# Designing a nanobody against bacterial shikimate kinase

Target, bacterial shikimate kinase: MAELIFLIGYRAVGKTTIGRQLAAQLGYDFVDSDIMICENKGQTVAEIVAAEGWAGFRAAEAAVLASLVQRRRCVVATGGGAILHQALWKELKQTGVVVWLRAEQDVICSRIMGDEATAGQRPSLTGGGICSEVVTVLAEREPLYQKLADLTVDSGCMTPQQAMMQIVDFVSQDG

Starting nanobody, numbered sequentially along its chain: DVQLQASGGGSVQAGGSLRLSCVASQNLINFESVGWYRQVPGSQRERVALILAEIIMYAGSVEGRFTISRDNAKNSIYLQMNNLKPEDSAVYYCRARGFGLYWGQGTQVTVSS

In silico complex, binder last:
């Protein structure tokens, strides 16, 4: 049975919700890497980027992910751009199972527009700007998610509990 | 607001080279990604080259011929285009993404056979 499970995927696909349920079901710890970054820095993502740029955020993200290599009995929800650390994932894949939570772009757009906290972080147009951005970023990142994944779960077509149980079945059958 | 000013387009014969430049109104470290797209009339914009954190991505049709680079001191993004082909003819747009998505005005590249 896998001792370390990474959830990858774009924002709003349910990584935190499904990850918490998965960790509870397995009796594992749960870590959200973005929360850990922000707690380590004492800042929000926006504040980190304002002070240190995206390069600073990526460096903090790499440090958090690297710190998780030795974790056991842990489910990690990663940020949507965590897969960009190509060299680091060579090591992480040796220690953990990688699960890609995906959803169709229209589902992601709808969830982001319903989340006022996410929408309030952007100097953007109304919903059209959000959806154009989702399409563009997904096209850039989906090949990277697909390359890393040991399991792909379509979280947009099912409940968080159903998605969680697919992951449980996958990791239990291998172990 | 973010402004991107692309330049360096023009006409060239097949096999020739052009270098596109894009100057941003903000420090490039404020962007998660920077890149170049192109568009032929009647088609959607297609990605040509992208710097996304430590990853550089190219369209298959331009790999080995085009090189994207950035100069943070000059807030500039470049596309060196070598061994140009008639199918490279398009309007080229620079793009930056931070919290929002920003496009430059296009610069025309025309490659004659």
């Amino acid at each position: 049975m896998a001792e370390l499970i990474f959830l990858i995927g774009y924002r709003a696909v349910g990584k935190t919700t499904i990850g918490r349920q998965l960790a509870a079901q397995l009796g594992y710890d749960f870590v959200d890497s973005d929360i850990m970054i922000c707690e380590n820095k004492g800042q929000t993502v926006a504040e980190i980027v304002a002070a240190e740029g995206w390069a600073g955020f990526r460096a903090a993200e790499a440090a958090v992910l690297a710190s998780l290599v030795q974790r056991r009995r842990c489910v990690v929800a990663t940020g949507g751009g965590a897969i960009l650390h190509q060299a680091l994932w060579k090591e992480l894949k040796q220690t953990g199972v990688v699960v890609w939570l995906r959803a169709e772009q229209d589902v992601i757009c709808s969830r982001i527009m319903g989340d006022e906290a996410t929408a309030g972080q952007r100097p953007s147009l109304t919903g059209g700007g959000i959806c154009s951005e989702v399409v563009t970023v997904l096209a850039e990142r989906e090949p990277l998610y697909q390359k890393l994944a040991d399991l792909t779960v379509d979280s947009g077509c099912m409940t968080p509990q159903q998605a969680m149980m697919q992951i449980v079945d996958f990791v239990s059958q291998d172990g | 607001d973010v402004q991107l000013q692309a330049s360096g387009g023009g006409s060239v014969q097949a096999g020739g080279s052009l270098r596109l430049s894009c100057v941003a109104s903000q420090n490039l470290i404020n962007f998660e990604s920077v890149g170049w797209y192109r568009q032929v009339p009647g088609s959607q914009r297609e990605r040509v080259a992208l710097i996304l954190a430590e990853i550089i991505m190219y369209a298959g049709s331009v790999e080995g011929r085009f090189t994207i680079s950035r100069d943070n001191a000059k807030n500039s993004i470049y596309l060196q285009m070598n061994n140009l082909k008639p199918e490279d003819s398009a309007v080229y747009y620079c793009r930056a993404r931070g919290f929002g998505l920003y496009w430059g005005q296009g610069t025309q590249v025309t490659v004659s056979s």

All structures and binding effects described here come from computation rather than experiment.

## Mutant 1

Problem: What does I55L, in the binder's CDR2, do to the starting design?

Solution: The edit is computed to be unfavorable. Leucine moves the side chain's branch point away from the backbone, but neither version can be placed reliably on the target, so contacts offer no explanation. The starting design remains the baseline.

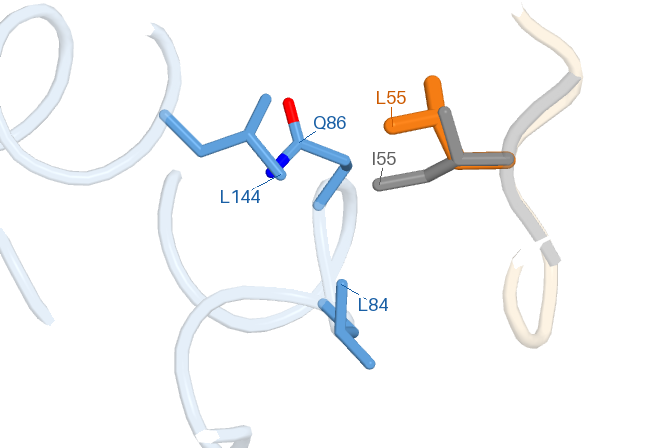
I55L beside target Leu84, Gln86 and Leu144, with the old side chain gray, the new one orange and target residues blue. Only one of the repeated predictions is pictured each time, with dashes for its possible hydrogen bonds; only those that persist from model to model count as bonds in the text.

## Mutant 2

Problem: How does the binder fare with F99M in CDR3?

Solution: This mutant is expected to be a weaker binder. A flexible chain replaces an aromatic ring, but the binding position is again uncertain before and after, leaving the cause unknown. The baseline stands.

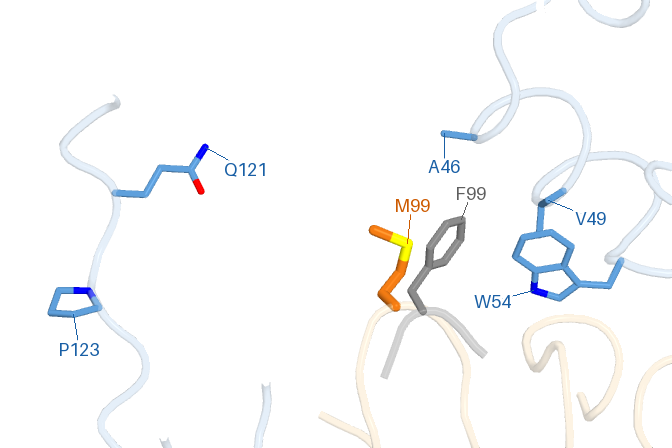
F99M with target Ala46, Val49 and Trp54.

## Mutant 3

Problem: What follows from combining I29R in CDR1 with I55V in CDR2?

Solution: The pair is computed to be favorable, and the mutant becomes the baseline. A well-defined complex now emerges. Binder Arg29 hydrogen-bonds to the backbone of target Ala51, lies against target Glu52 and Gly53, and forms a backbone-to-backbone hydrogen bond with target Trp54. Binder Val55 nestles against target Leu84, Gln86 and Leu144.

Arginine's long, polar side chain plausibly suits exposed backbone at a helix end, and compact valine a largely hydrophobic patch. Neither edit can be credited alone.

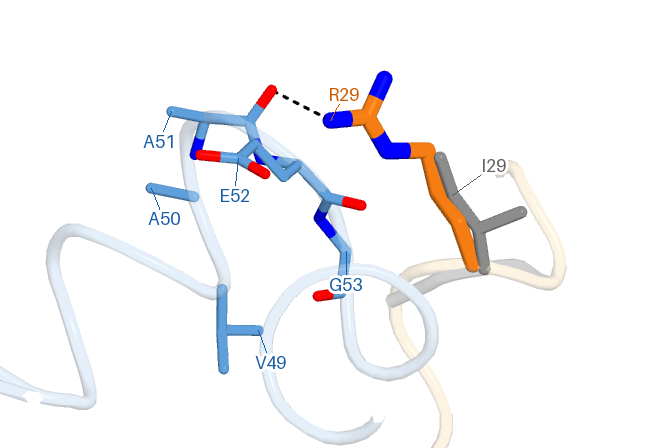
I29R with target Ala50, Ala51, Glu52 and Gly53.

## Mutant 4

Problem: What is the effect of adding a hydroxyl to CDR3 through F99Y?

Solution: It is computed to be about neutral, so the baseline is retained. Binder Phe99 rests against target Ala46, Val49 and Trp54, whereas tyrosine keeps only Val49. Binder Arg29 loses its contacts with target Ala51 and Gly53, and binder Val55 leaves target Leu84. Meanwhile, binder Ser33 gains a hydrogen bond to target Glu140, and binder Arg97 presses against that glutamate. These shifts may cancel out.

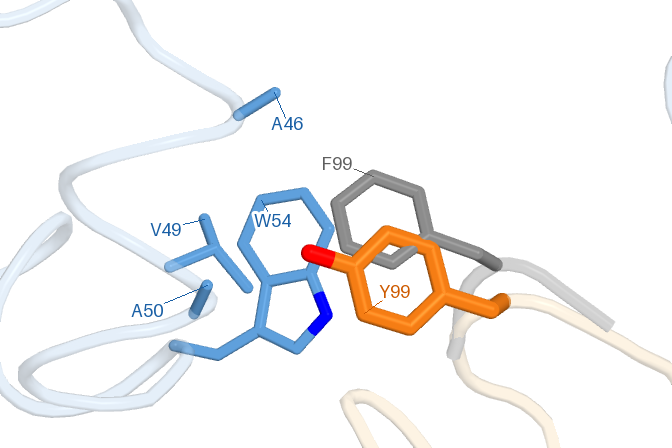
F99Y with target Ala46, Val49 and Trp54.

## Mutant 5

Problem: How does the design respond to L52F in CDR2?

Solution: A much weaker binder is expected. Binder Leu52 makes a hydrophobic contact with target Leu84, but with phenylalanine the complex has no dependable arrangement. The rigid ring is probably too bulky for this spot. Leucine stays.

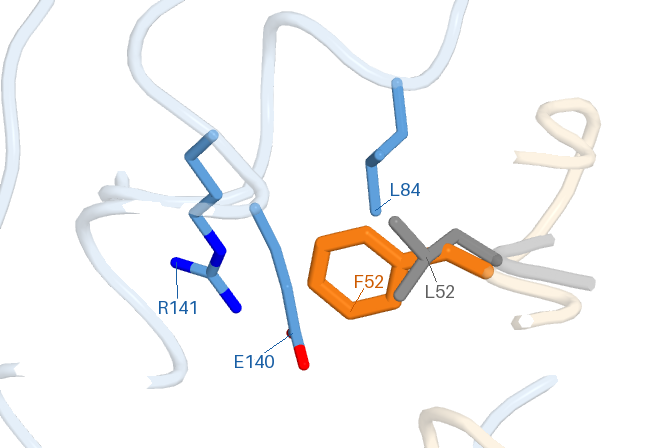
L52F with target Leu84, Glu140 and Arg141.

## Mutant 6

Problem: What happens when L50K in CDR2 accompanies F99S in CDR3?

Solution: The mutant is expected to bind about as well as the baseline, and neither edit is kept. Binder Lys50 preserves leucine's contact with target Glu140 and adds a salt bridge, but binder Arg95 loses its own bridge to that residue. Binder Ser99 gives up the ring's hydrophobic contacts.

Elsewhere, binder Arg29 shifts its hydrogen bond from the backbone of target Ala51 to that of Glu52, and binder Glu54 gains one to the backbone of target Ala87. The new salt bridge may simply replace the old.

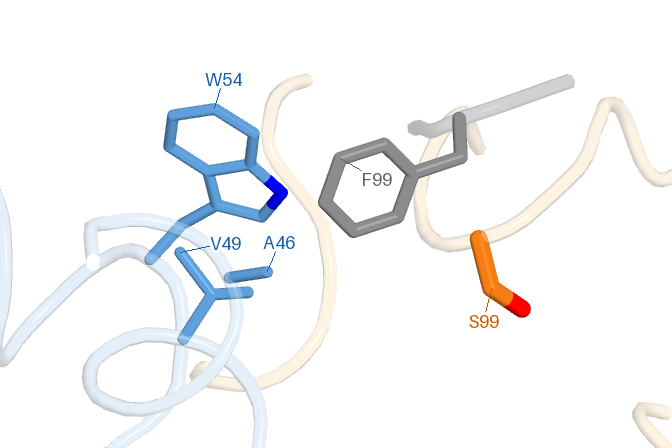
F99S with target Ala46, Val49 and Trp54.

## Mutant 7

Problem: What does a positive charge in CDR1, introduced by S33R, do?

Solution: This edit is computed to be strongly unfavorable and is dropped. Binder Ser33 only grazes target Glu140. Arginine might seem a natural partner for that acid, yet the mutant cannot be positioned with any certainty. There may be too little room for so long a side chain.

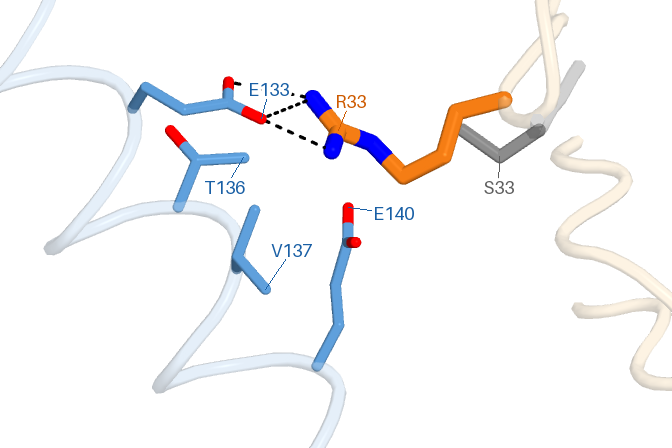
S33R with target Thr136, Val137 and Glu140.

## Mutant 8

Problem: How do L52I in CDR2 and R97G in CDR3 fare together?

Solution: The combination is computed to be roughly neutral, leaving the baseline unchanged. Binder Ile52 meets target Leu84 as leucine does. Binder Arg97 touches target Val137 and forms a salt bridge with Glu140, but also sits near the like-charged Arg141. Glycine removes both attraction and repulsion.

Binder Leu101 gains contact with target Glu133, Thr136 and Val137, while binder Val55 loses target Leu144. Gains and losses may balance, though the edits' separate effects are unknown.

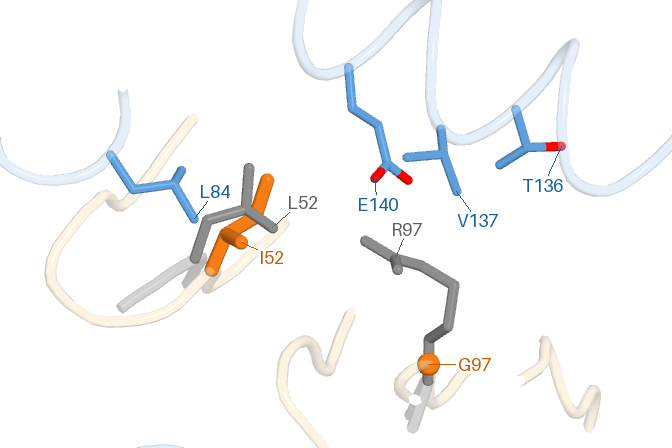
L52I and R97G with target Leu84, Val137 and Glu140.

## Mutant 9

Problem: What comes of replacing a polar CDR1 residue with a hydrophobic one in N30I?

Solution: The mutant is expected to be a stronger binder and takes over as the baseline. Binder Asn30 only brushes target Trp54, whereas Ile30 hydrogen-bonds to it through the binder's backbone. Since isoleucine's side chain cannot make such a bond, it may help indirectly, with its branched shape steadying the loop.

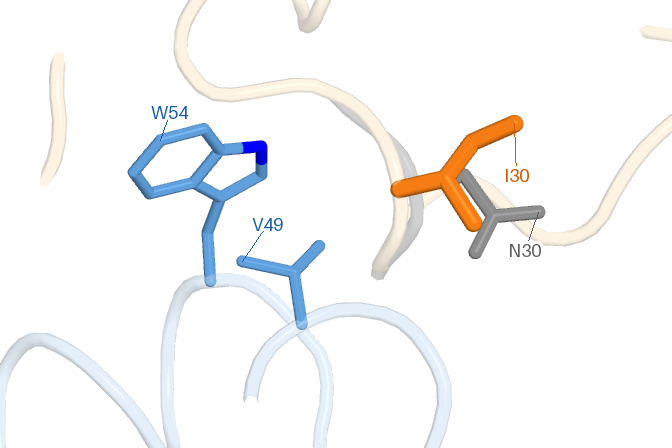
N30I with target Val49 and Trp54.

## Mutant 10

Problem: How does F99H, a smaller and more polar ring in CDR3, compare?

Solution: Little change in binding is predicted, and phenylalanine stays. In this baseline, binder Phe99 lies against target Val45, Ala46, Val49 and Trp54. Histidine leaves that patch and only skims target Leu125 and Thr126, while binder Leu52 and Arg97 gain contact with target Glu140. Together with mutants 4 and 6, this suggests that the ring's contacts can be traded for others once the complex is well defined.

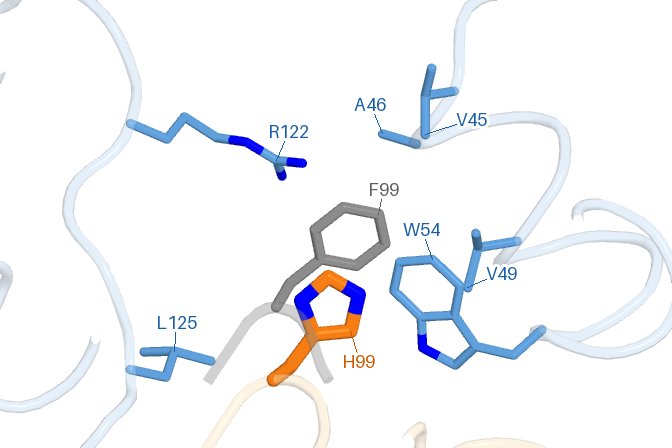
F99H with target Val45, Ala46, Val49 and Trp54.

## Mutant 11

Problem: What does trimming a CDR3 side chain with R97A do?

Solution: The edit is computed to be unfavorable and is not kept. Alanine gives up arginine's contact with target Val137 and its salt bridge to Glu140, forming nothing lasting in return. Binder Tyr37 gains a hydrogen bond to target Glu140 and binder Leu101 reaches target Glu133, apparently without making up the loss. Glycine is tolerated in mutant 8, but with a second edit and a different baseline, so the bridge need not be essential.

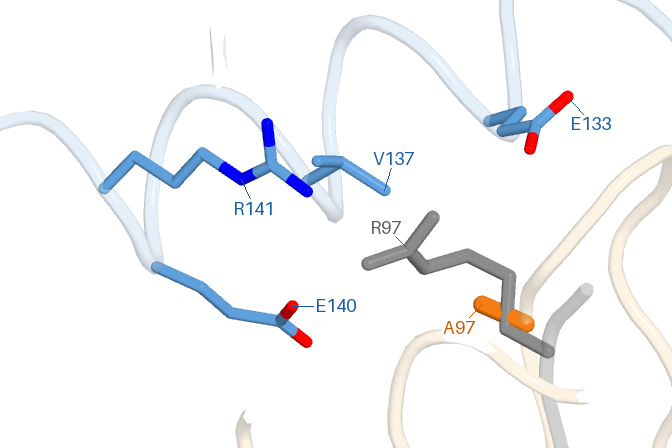
R97A with target Val137, Glu140 and Arg141.

## Mutant 12

Problem: What is the result of two conservative CDR2 edits, L50I and E54D?

Solution: Together they are expected to give a weaker binder, so the baseline holds. Binder Ile50 still touches target Glu140. Binder Glu54 lies along target Leu84 and His85 and hydrogen-bonds to the backbone of Gln86, but the shorter aspartate sustains none of this. Lost reach is a plausible cause, although L50I may contribute.

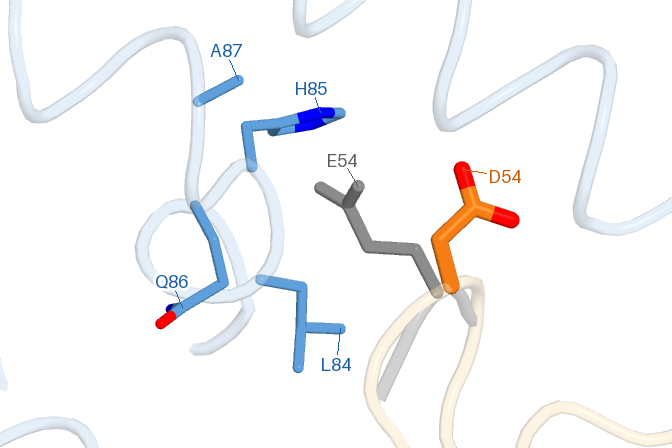
E54D with target Leu84, His85 and Gln86.

## Mutant 13

Problem: What does reversing a CDR3 charge with R97E do?

Solution: The reversal is computed to be strongly favorable, making this mutant the baseline. Binder Glu97 keeps the contact with target Val137, exchanges the salt bridge to target Glu140 for one to Arg122, and ends the repulsion with Arg141, though it lies near the like-charged Glu133.

Binder Tyr37 gains a hydrogen bond to target Glu140, and binder Leu101 meets target Glu133. Both also occur with alanine, so the advantage probably comes from the acid itself, which suits the nearby target arginines.

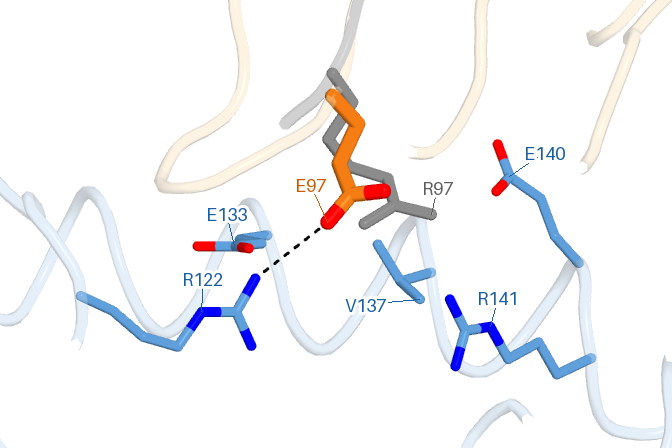
R97E with target Arg122, Glu133, Val137, Glu140 and Arg141.

## Mutant 14

Problem: How does the binder fare when G98Y adds a large ring to CDR3?

Solution: A stronger binder is expected, and the edit joins the baseline. Binder Gly98 has only a glancing contact with target Trp54, and tyrosine makes no persistent contact at all.

Its neighbors shift, however. Binder Glu97 gains a salt bridge to target Arg141, moving away from target Glu133 and Val137 and closer to the like-charged Glu140. Binder Leu52 also reaches target Arg141, while binder Phe99 loses target Val49. Replacing flexible glycine may help by reshaping the loop.

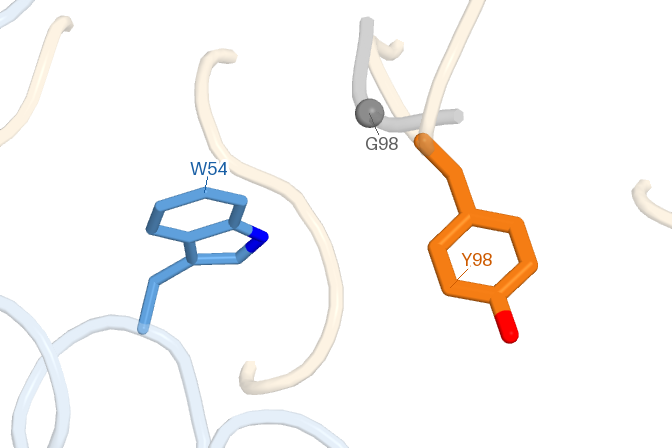
G98Y with target Trp54.

## Mutant 15

Problem: What happens when E32Y in CDR1 is paired with L52I in CDR2?

Solution: The pair is computed to be strongly unfavorable, and neither edit is kept. Binder Glu32 rests against target Trp54 and forms salt bridges with Arg58 and Arg141. Tyrosine touches target Trp54 and Arg141 and hydrogen-bonds to the backbone of Gly81, but cannot make those bridges. Binder Ile52 keeps target Leu84 and loses Arg141, while binder Ala53 gains target Arg58.

The missing negative charge is the likelier cause, since L52I is tolerated in mutant 8, but neither edit is tested alone.

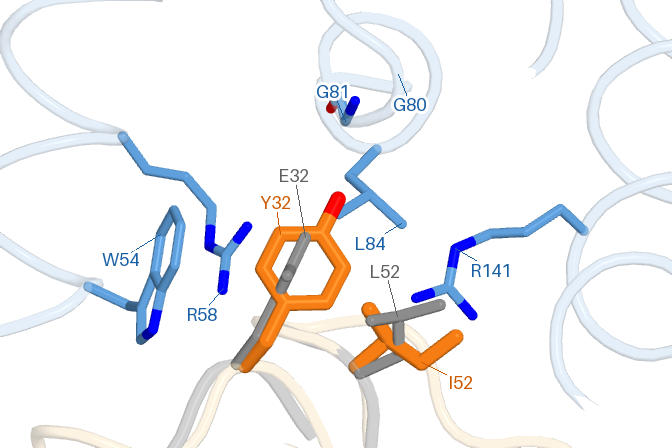
E32Y and L52I with target Trp54, Arg58, Gly81, Leu84 and Arg141.

## The resulting design

Mutant 14, carrying I29R, N30I, I55V, R97E and G98Y, is the best overall. It has a confidently modelled interface and is expected to be a much stronger binder than the starting design.

Its sequence: DVQLQASGGGSVQAGGSLRLSCVASQNLRIFESVGWYRQVPGSQRERVALILAEVIMYAGSVEGRFTISRDNAKNSIYLQMNNLKPEDSAVYYCRAEYFGLYWGQGTQVTVSS

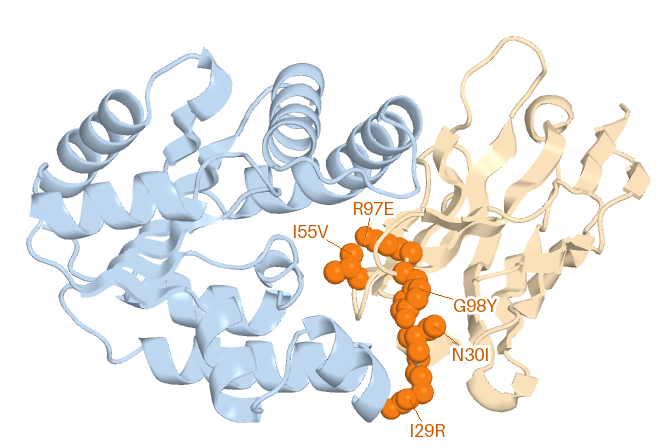
The whole final complex, with the target pale blue, the binder pale orange and side chains that differ from the start as orange spheres.

## What this target wants from a binder

The predictions favor acids at binder positions 32 and 97, facing target Arg58 and Arg141. Target Glu140 is served by a salt bridge from binder Arg95 and a hydrogen bond from framework Tyr37. In CDR1, binder Arg29 bonds to the backbone of target Ala50 and Ala51, and both it and binder Ile30 use their own backbone to hold target Trp54.

Modest hydrophobic side chains suit CDR2, where binder Leu52, Ala53 and Val55 gather around target Leu84 and binder Met57 covers target Leu144. Binder Leu101 lies along target Glu133, Thr136 and Val137. Tyrosine is favored over glycine at binder position 98, apparently indirectly, while position 99 tolerates several replacements in the well-defined complex.

The predictions argue against phenylalanine at binder position 52, arginine at 33 and alanine at 97. Less certainly, because the edits come in pairs, they discourage removing the charge of binder Glu32 or shortening binder Glu54.